Interviewer: The target is signal peptidase I: MGTNALFYFGNAAVDQLRNTGWFVGQFVPAELGLRHQTDVELKWGLHKDGEKRSRPLANGNATTISVLIRGGALRVTFDVGGTPQVVTLRKEGDYVVFGPDVVHFWEADGEPIVLSVRFPSVEVERPRLPAGG

The starting antibody Fv, numbered sequentially along each chain, is: VH: DVQLQESGPSLVKPSQTLSLTCSVTGDSVTGDYWSWIRKFPGNRLEYMGYVFRRGRTNYNPSLKSRISITRDTSKNQYYLDLNSVTTEDTATYYCANLDRGYWGQGTLVTVSA VL: DIVLTQSPATLSVTPGNSVSLSCRASQSVDRDFHWYQQKSHESPRLLIKYISKRASGIPSRFRGRGRGTRFRLSINSVETEDFGMYFCQQSFSDPQTFGGGTKLEIK

In silico complex, binder last:
Amino acid sequence: MGTNALFYFGNAAVDQLRNTGWFVGQFVPAELGLRHQTDVELKWGLHKDGEKRSRPLANGNATTISVLIRGGALRVTFDVGGTPQVVTLRKEGDYVVFGPDVVHFWEADGEPIVLSVRFPSVEVERPRLPAGG
Amino acid sequence: DVQLQESGPSLVKPSQTLSLTCSVTGDSVTGDYWSWIRKFPGNRLEYMGYVFRRGRTNYNPSLKSRISITRDTSKNQYYLDLNSVTTEDTATYYCANLDRGYWGQGTLVTVSA
Amino acid sequence: DIVLTQSPATLSVTPGNSVSLSCRASQSVDRDFHWYQQKSHESPRLLIKYISKRASGIPSRFRGRGRGTRFRLSINSVETEDFGMYFCQQSFSDPQTFGGGTKLEIK
């Protein structure tokens, strides 16, 4: 793999292990060159069966896209009003897009690989959860 | 300036209910996560649970059905009730909003006959 | 529950020397990993949020890093005000959990 000021070639599965899943974005150290970006961040999510983020959260100022690359499934639950709404990414290429301030949580079935894209890539501040009530 | 302050009894007898109040000024309890954490003798911290939007709660399974966290939005307060206490519940109790870094000063509650 | 295992339990150091504290998570917590300091008779104080971001007002001698399920807090040139308890904490999944703590004490 060559790295220079003009381009970078790598592998998301390899690079994500070194950077806690993130291979492009503001979380990547700036000395790693083109992989450090503030316009977008990308995470190669290697999930284990039953892995979950059960704490409902929103992604602040970012729009989020999650794409099932292959493997099991990802169940995303959206807390948008009185009734939770569930989206299951099950087939290769299934994806979901959601905007800032959309409260959600998720659970993995099997060992799905999920590419997540958020834009812009800014330091995550936990947004205030609306009273909703 | 956000302030959290615990209030309630400092001594509770075994089998009784421990009831604490967290008074919040400078922010509203209607959003976010508002939590109770306790510190045992020996410096072990335990996250007890939280209340969040629409009055929904989440409790540490270790406390099971003994715990209740509620709020009163008109008073801007939230509460801890811990039922059937034993001497093992002796701890310093904190109210906190961990996402914002807000902590009360803590209140020591001793469970003793 | 996600178990956070801190080591060592106690770390004795002469002021001016540097130390490193360890915390291991029983599963991935993504970046939802934080460090707290608690001095005697005080409430816990957030030191490092999201693995490596210092909280407001925290001196640059405190640095956090992590990879996978292993996390470290470094304190360069320990000062007398740094002695006390240090806790790691995860906010990835409920229930949130704390490590057992490391006591930093004067040698």

How does it sit?

Designer: Every structure and binding outcome here is computed, not measured. Heavy Y33 and F52 rest against target P56 and L129, and light F92 against target W106. Salt bridges surround them: heavy D27 and D32 with target R128, heavy D99 with target R55, and light D32 with target R53 and R126. Heavy R53, R54 and R56 converge on target D79.

Interviewer: What does light K49→H do? That framework lysine pairs with target E125.

Designer: Predicted binding is essentially unchanged, so the starting design remains the reference. Histidine only grazes target V124, and heavy D32 loses its hydrogen bonds to target L129. The salt bridge appears dispensable.

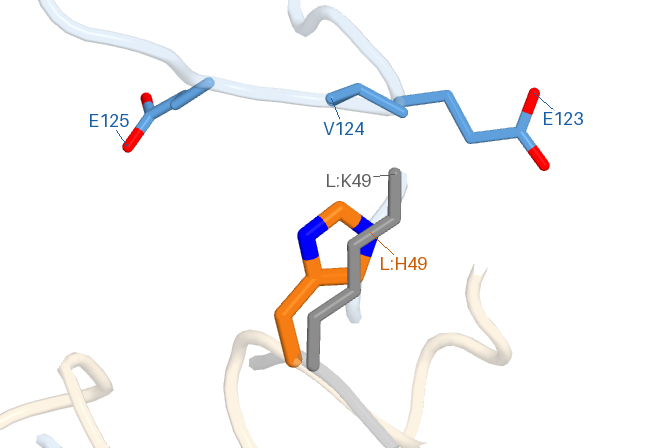
Light K49→H near target E123, V124 and E125, with the old side chain gray, the new one orange and target residues blue. In every panel, a dashed line is a polar contact in that particular model; the text follows the consensus of the predictions, so the two can differ.

Interviewer: And heavy D27→F, replacing the CDR-H1 aspartate that pairs with target R128?

Designer: It comes out behind in the prediction. The variant has no reliable modelled placement, but a ring cannot supply the negative charge that probably suits this arginine.

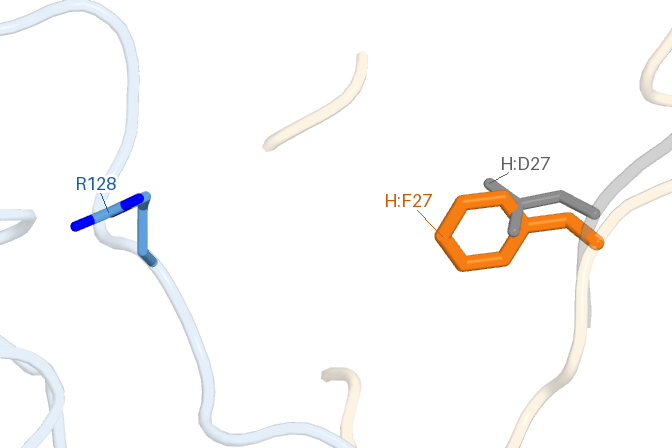
Heavy D27→F beside target R128.

Interviewer: What about heavy G31→Y with light D30→M? The CDR-H1 glycine skims target L129, P130 and A131, while the CDR-L1 aspartate pairs with target K43.

Designer: Predicted binding is much weaker, and the pose is uncertain. Crowding by tyrosine or loss of the charge could be responsible; the mutations cannot be judged separately.

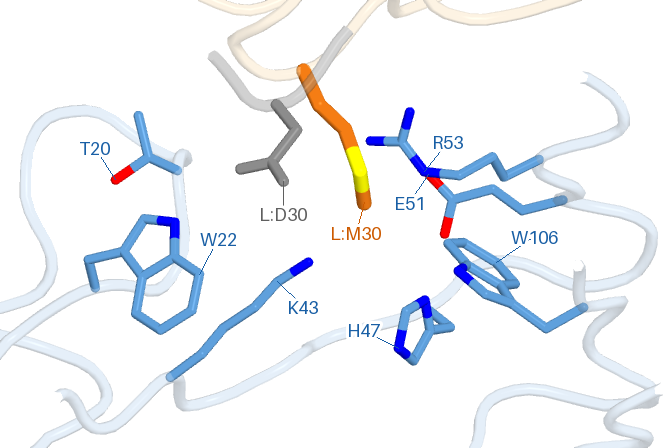
Light D30→M among target T20, W22, K43 and R53.

Interviewer: Heavy Y33→F removes a hydroxyl in CDR-H1. The tyrosine lies against target R55, P56 and L129 and hydrogen-bonds to the proline's backbone. What happens?

Designer: This variant comes out far ahead in the prediction and becomes the reference. Phenylalanine keeps the packing and adds target L57. Light Y50 gains contacts along target V124 to R126, although some others go, including light D30's bridge to target K43. My inference is that this largely nonpolar patch prefers a plain ring, with the hydrogen bond failing to repay the cost of burying a hydroxyl.

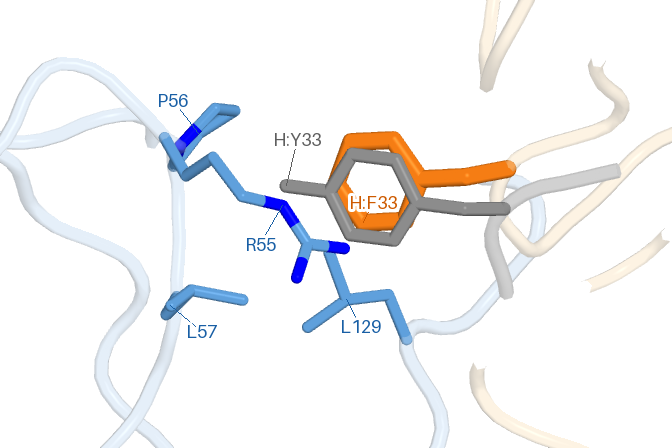
Heavy Y33→F with target R55, P56, L57 and L129.

Interviewer: Light D30 now hydrogen-bonds to target W22. How does light D30→S fare?

Designer: Far behind in the prediction. Serine only brushes target W22 and R53, and light Y50 loses contacts with target E125 and the target R126 backbone. In this setting, serine may be too short to hold the loop in place.

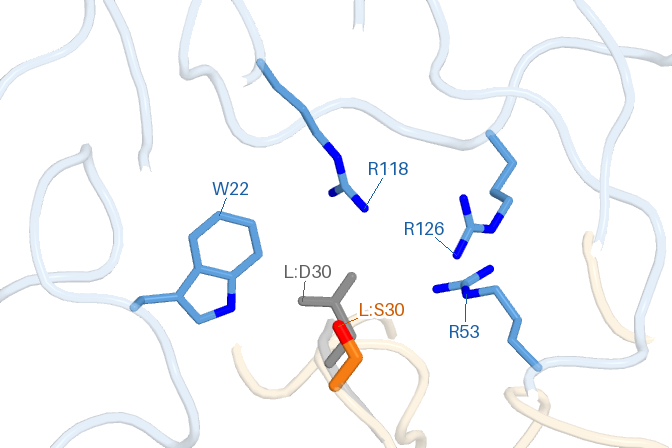
Light D30→S near target W22, R53, R118 and R126.

Interviewer: Consider heavy R53→V with light R31→Y. The heavy arginine, in CDR-H2, bonds to target D79 and touches target V103 and A131. The light one, in CDR-L1, lies against target F27 and V124, near the similarly charged target R118.

Designer: Together they give much weaker predicted binding. No dependable pose emerges, so the contacts cannot tell us which mutation is costly.

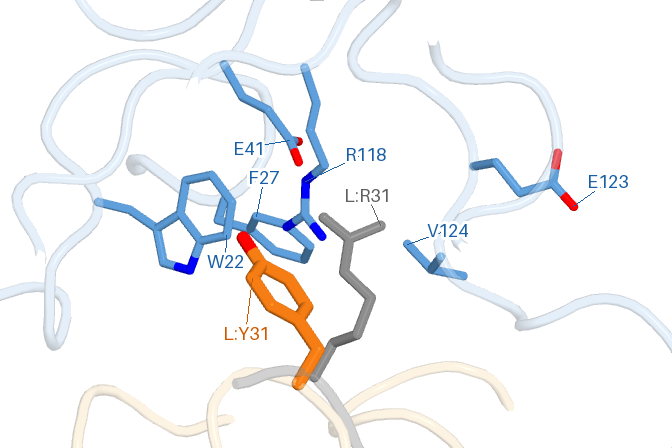
Light R31→Y, overlaid on the reference pose, near target W22, F27, R118 and V124.

Interviewer: Does heavy D27→M, a flexible side chain in place of the bridge to target R128, change things?

Designer: It falls far behind in the prediction, again without a trustworthy pose. Both an aromatic and a flexible nonpolar replacement lose ground, suggesting that the carboxylate matters.

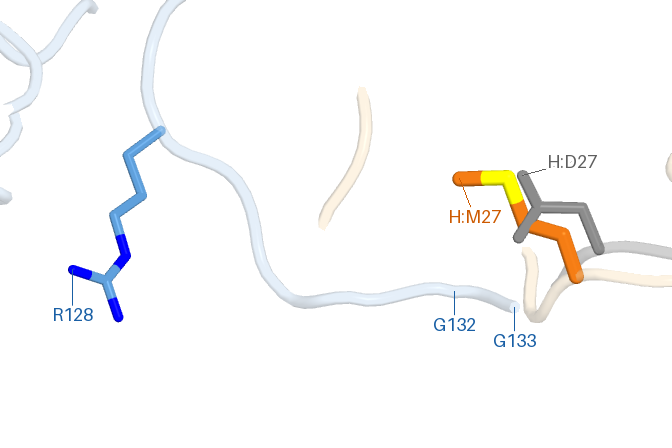
Heavy D27→M with target R128, G132 and G133.

Interviewer: What of heavy R54→G in CDR-H2? The arginine pairs with target D79, touches target G82 and hydrogen-bonds to the target G132 backbone.

Designer: Predicted binding is stronger, and this mutation joins heavy Y33→F in the reference. Glycine hardly reaches target G132, but heavy Y50 now meets target R55, and light D30 bonds to target T20 and K43. Light Y50 and S91 give up hydrogen bonds. Thinning a cluster of arginines may reduce repulsion and let the interface resettle.

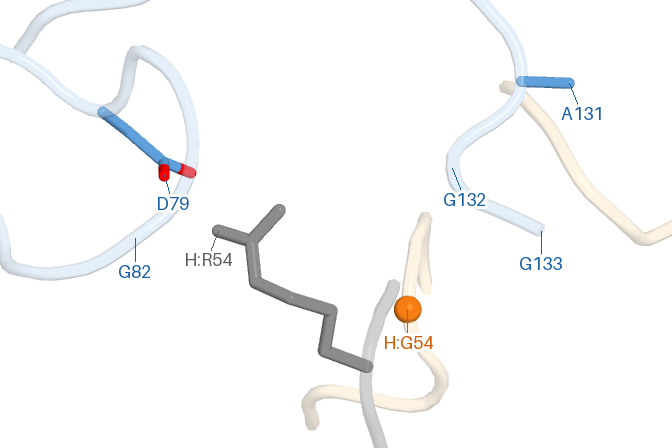
Heavy R54→G near target D79, G82 and G132.

Interviewer: With light D30 now bonding to target T20, W22 and K43, what does light D30→S do?

Designer: It weakens predicted binding. Serine manages only a hydrogen bond to target K43, and heavy Y50 leaves target R55. A neutral hydroxyl probably replaces only part of what aspartate provides here.

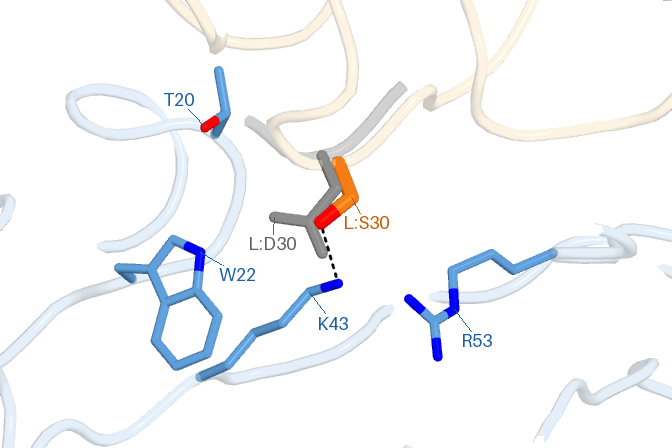
Light D30→S with target T20, W22, K43 and R53.

Interviewer: And heavy F52→W, enlarging the CDR-H2 ring that rests on target P56?

Designer: The prediction is about level, so phenylalanine stays. Tryptophan also reaches target V103 and L129, but heavy F33 loses target L57 and heavy Y50 loses target R55. The gains and losses may cancel.

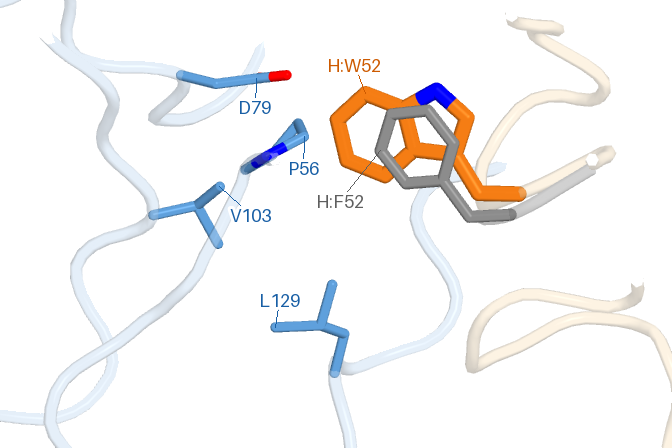
Heavy F52→W among target P56, D79, V103 and L129.

Interviewer: Light K53, in CDR-L2, forms a salt bridge with target E123. How about light K53→Y?

Designer: That variant comes out behind in the prediction. Tyrosine settles against target V124, and heavy D32 gains hydrogen bonds to target L129, but heavy R53 loses its bridge to target D79. The bulky ring may shift the binder unfavorably.

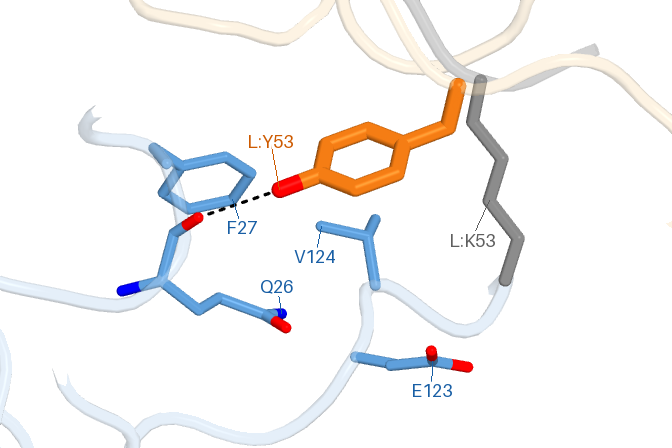
Light K53→Y near target Q26, F27, E123 and V124.

Interviewer: What follows from heavy R100→H? This CDR-H3 arginine hydrogen-bonds to the target R126 backbone and lies against target R128, despite their like charges.

Designer: Predicted binding barely moves, and the reference stands. Histidine makes only glancing contact with target R128. Heavy F52 and light F92 gain contacts, while light K49 loses its salt bridge. Reduced repulsion may offset the lost interactions.

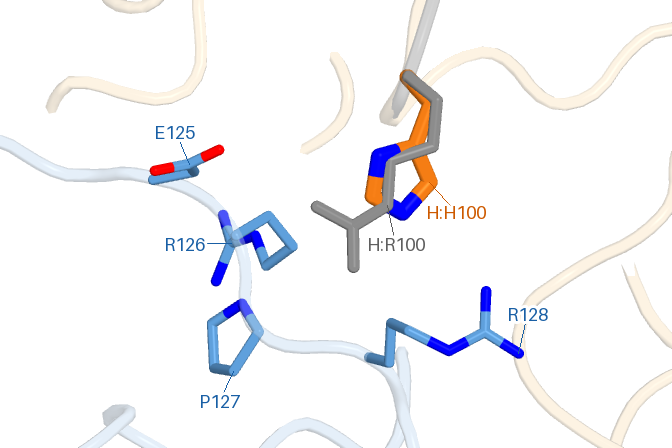
Heavy R100→H alongside target E125, R126, P127 and R128.

Interviewer: Suppose heavy R56→M accompanies light D30→S. The CDR-H2 arginine pairs with target D79, and the aspartate still bonds to target T20, W22 and K43.

Designer: The pair comes out ahead in the prediction, and both enter the reference. Methionine rests on target P56, while serine hydrogen-bonds to target K43. Light Q27, R31 and S91 gain hydrogen bonds to target E51, T20 and R53, respectively. Serine alone falls behind the same reference, so methionine probably supplies the benefit by extending the nonpolar packing. It never appears alone, however, and the two may cooperate.

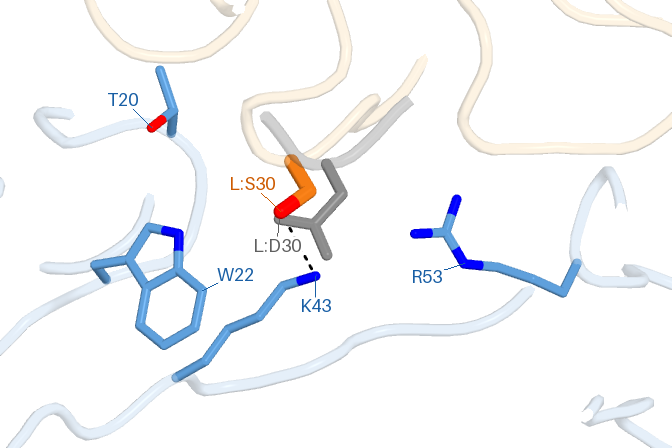
Light D30→S beside target T20, W22, K43 and R53.

Interviewer: Light K53 now only grazes target E123 and E125. What does light K53→T give?

Designer: Roughly a tie in the prediction, so lysine stays. Threonine has no lasting contact with the target. The position seems to contribute little in this pose, and a small side chain may avoid the disturbance that tyrosine brings.

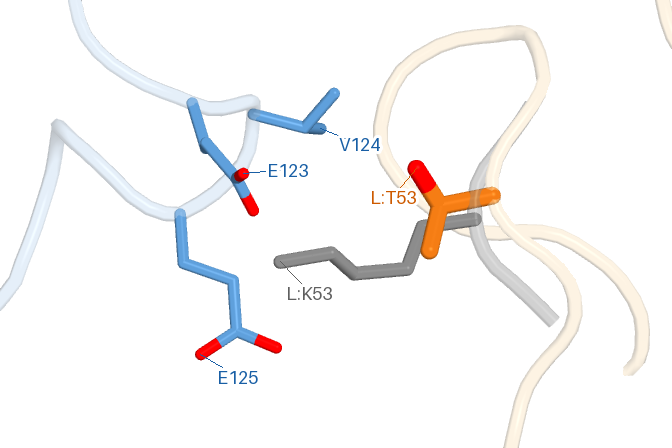
Light K53→T near target E123, V124 and E125.

Interviewer: And heavy G54→L, where glycine has no consistent target contact?

Designer: Predicted binding stays about the same, and glycine is kept. Leucine just brushes target G132. This suggests that the earlier gain comes from removing arginine, rather than from glycine's flexibility.

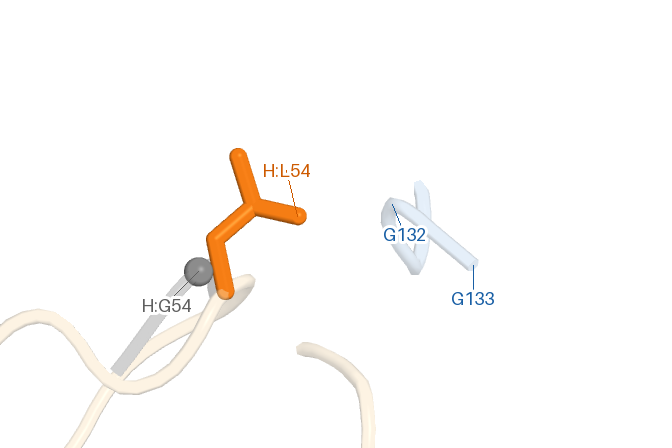
Heavy G54→L near target G132 and G133.

Interviewer: Which design is best overall?

Designer: The one carrying heavy Y33→F, R54→G and R56→M with light D30→S. Its predicted binding is much stronger than the starting design's, and its interface is modelled with confidence.

Its sequence is: VH: DVQLQESGPSLVKPSQTLSLTCSVTGDSVTGDFWSWIRKFPGNRLEYMGYVFRGGMTNYNPSLKSRISITRDTSKNQYYLDLNSVTTEDTATYYCANLDRGYWGQGTLVTVSA VL: DIVLTQSPATLSVTPGNSVSLSCRASQSVSRDFHWYQQKSHESPRLLIKYISKRASGIPSRFRGRGRGTRFRLSINSVETEDFGMYFCQQSFSDPQTFGGGTKLEIK

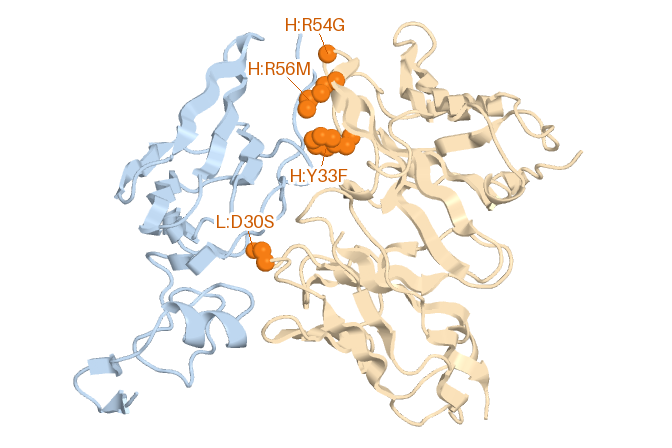
The whole final complex, with the target pale blue, the binder pale orange and the side chains that differ from the start as orange spheres.

Interviewer: So what does this target want from a binder?

Designer: The predictions favor nonpolar packing around target P56 and L129: phenylalanine over tyrosine at heavy 33, a ring at heavy 52, where tryptophan offers no net gain, and methionine at heavy 56, at least alongside light S30. They favor aspartate at heavy 27, facing target R128, and an uncharged residue at heavy 54. Heavy D32, heavy D99 and light D32 also pair with target arginines, and light F92 covers target W106, though no variant tests those positions.

Light 49 and heavy 100 tolerate histidine, and light 53 tolerates threonine. The predictions argue against nonpolar replacements at heavy 27, tyrosine at light 53, and combining valine at heavy 53 with tyrosine at light 31. At light 30, they favor aspartate over serine while heavy 56 remains arginine, so that position has to be judged together with the rest of the interface.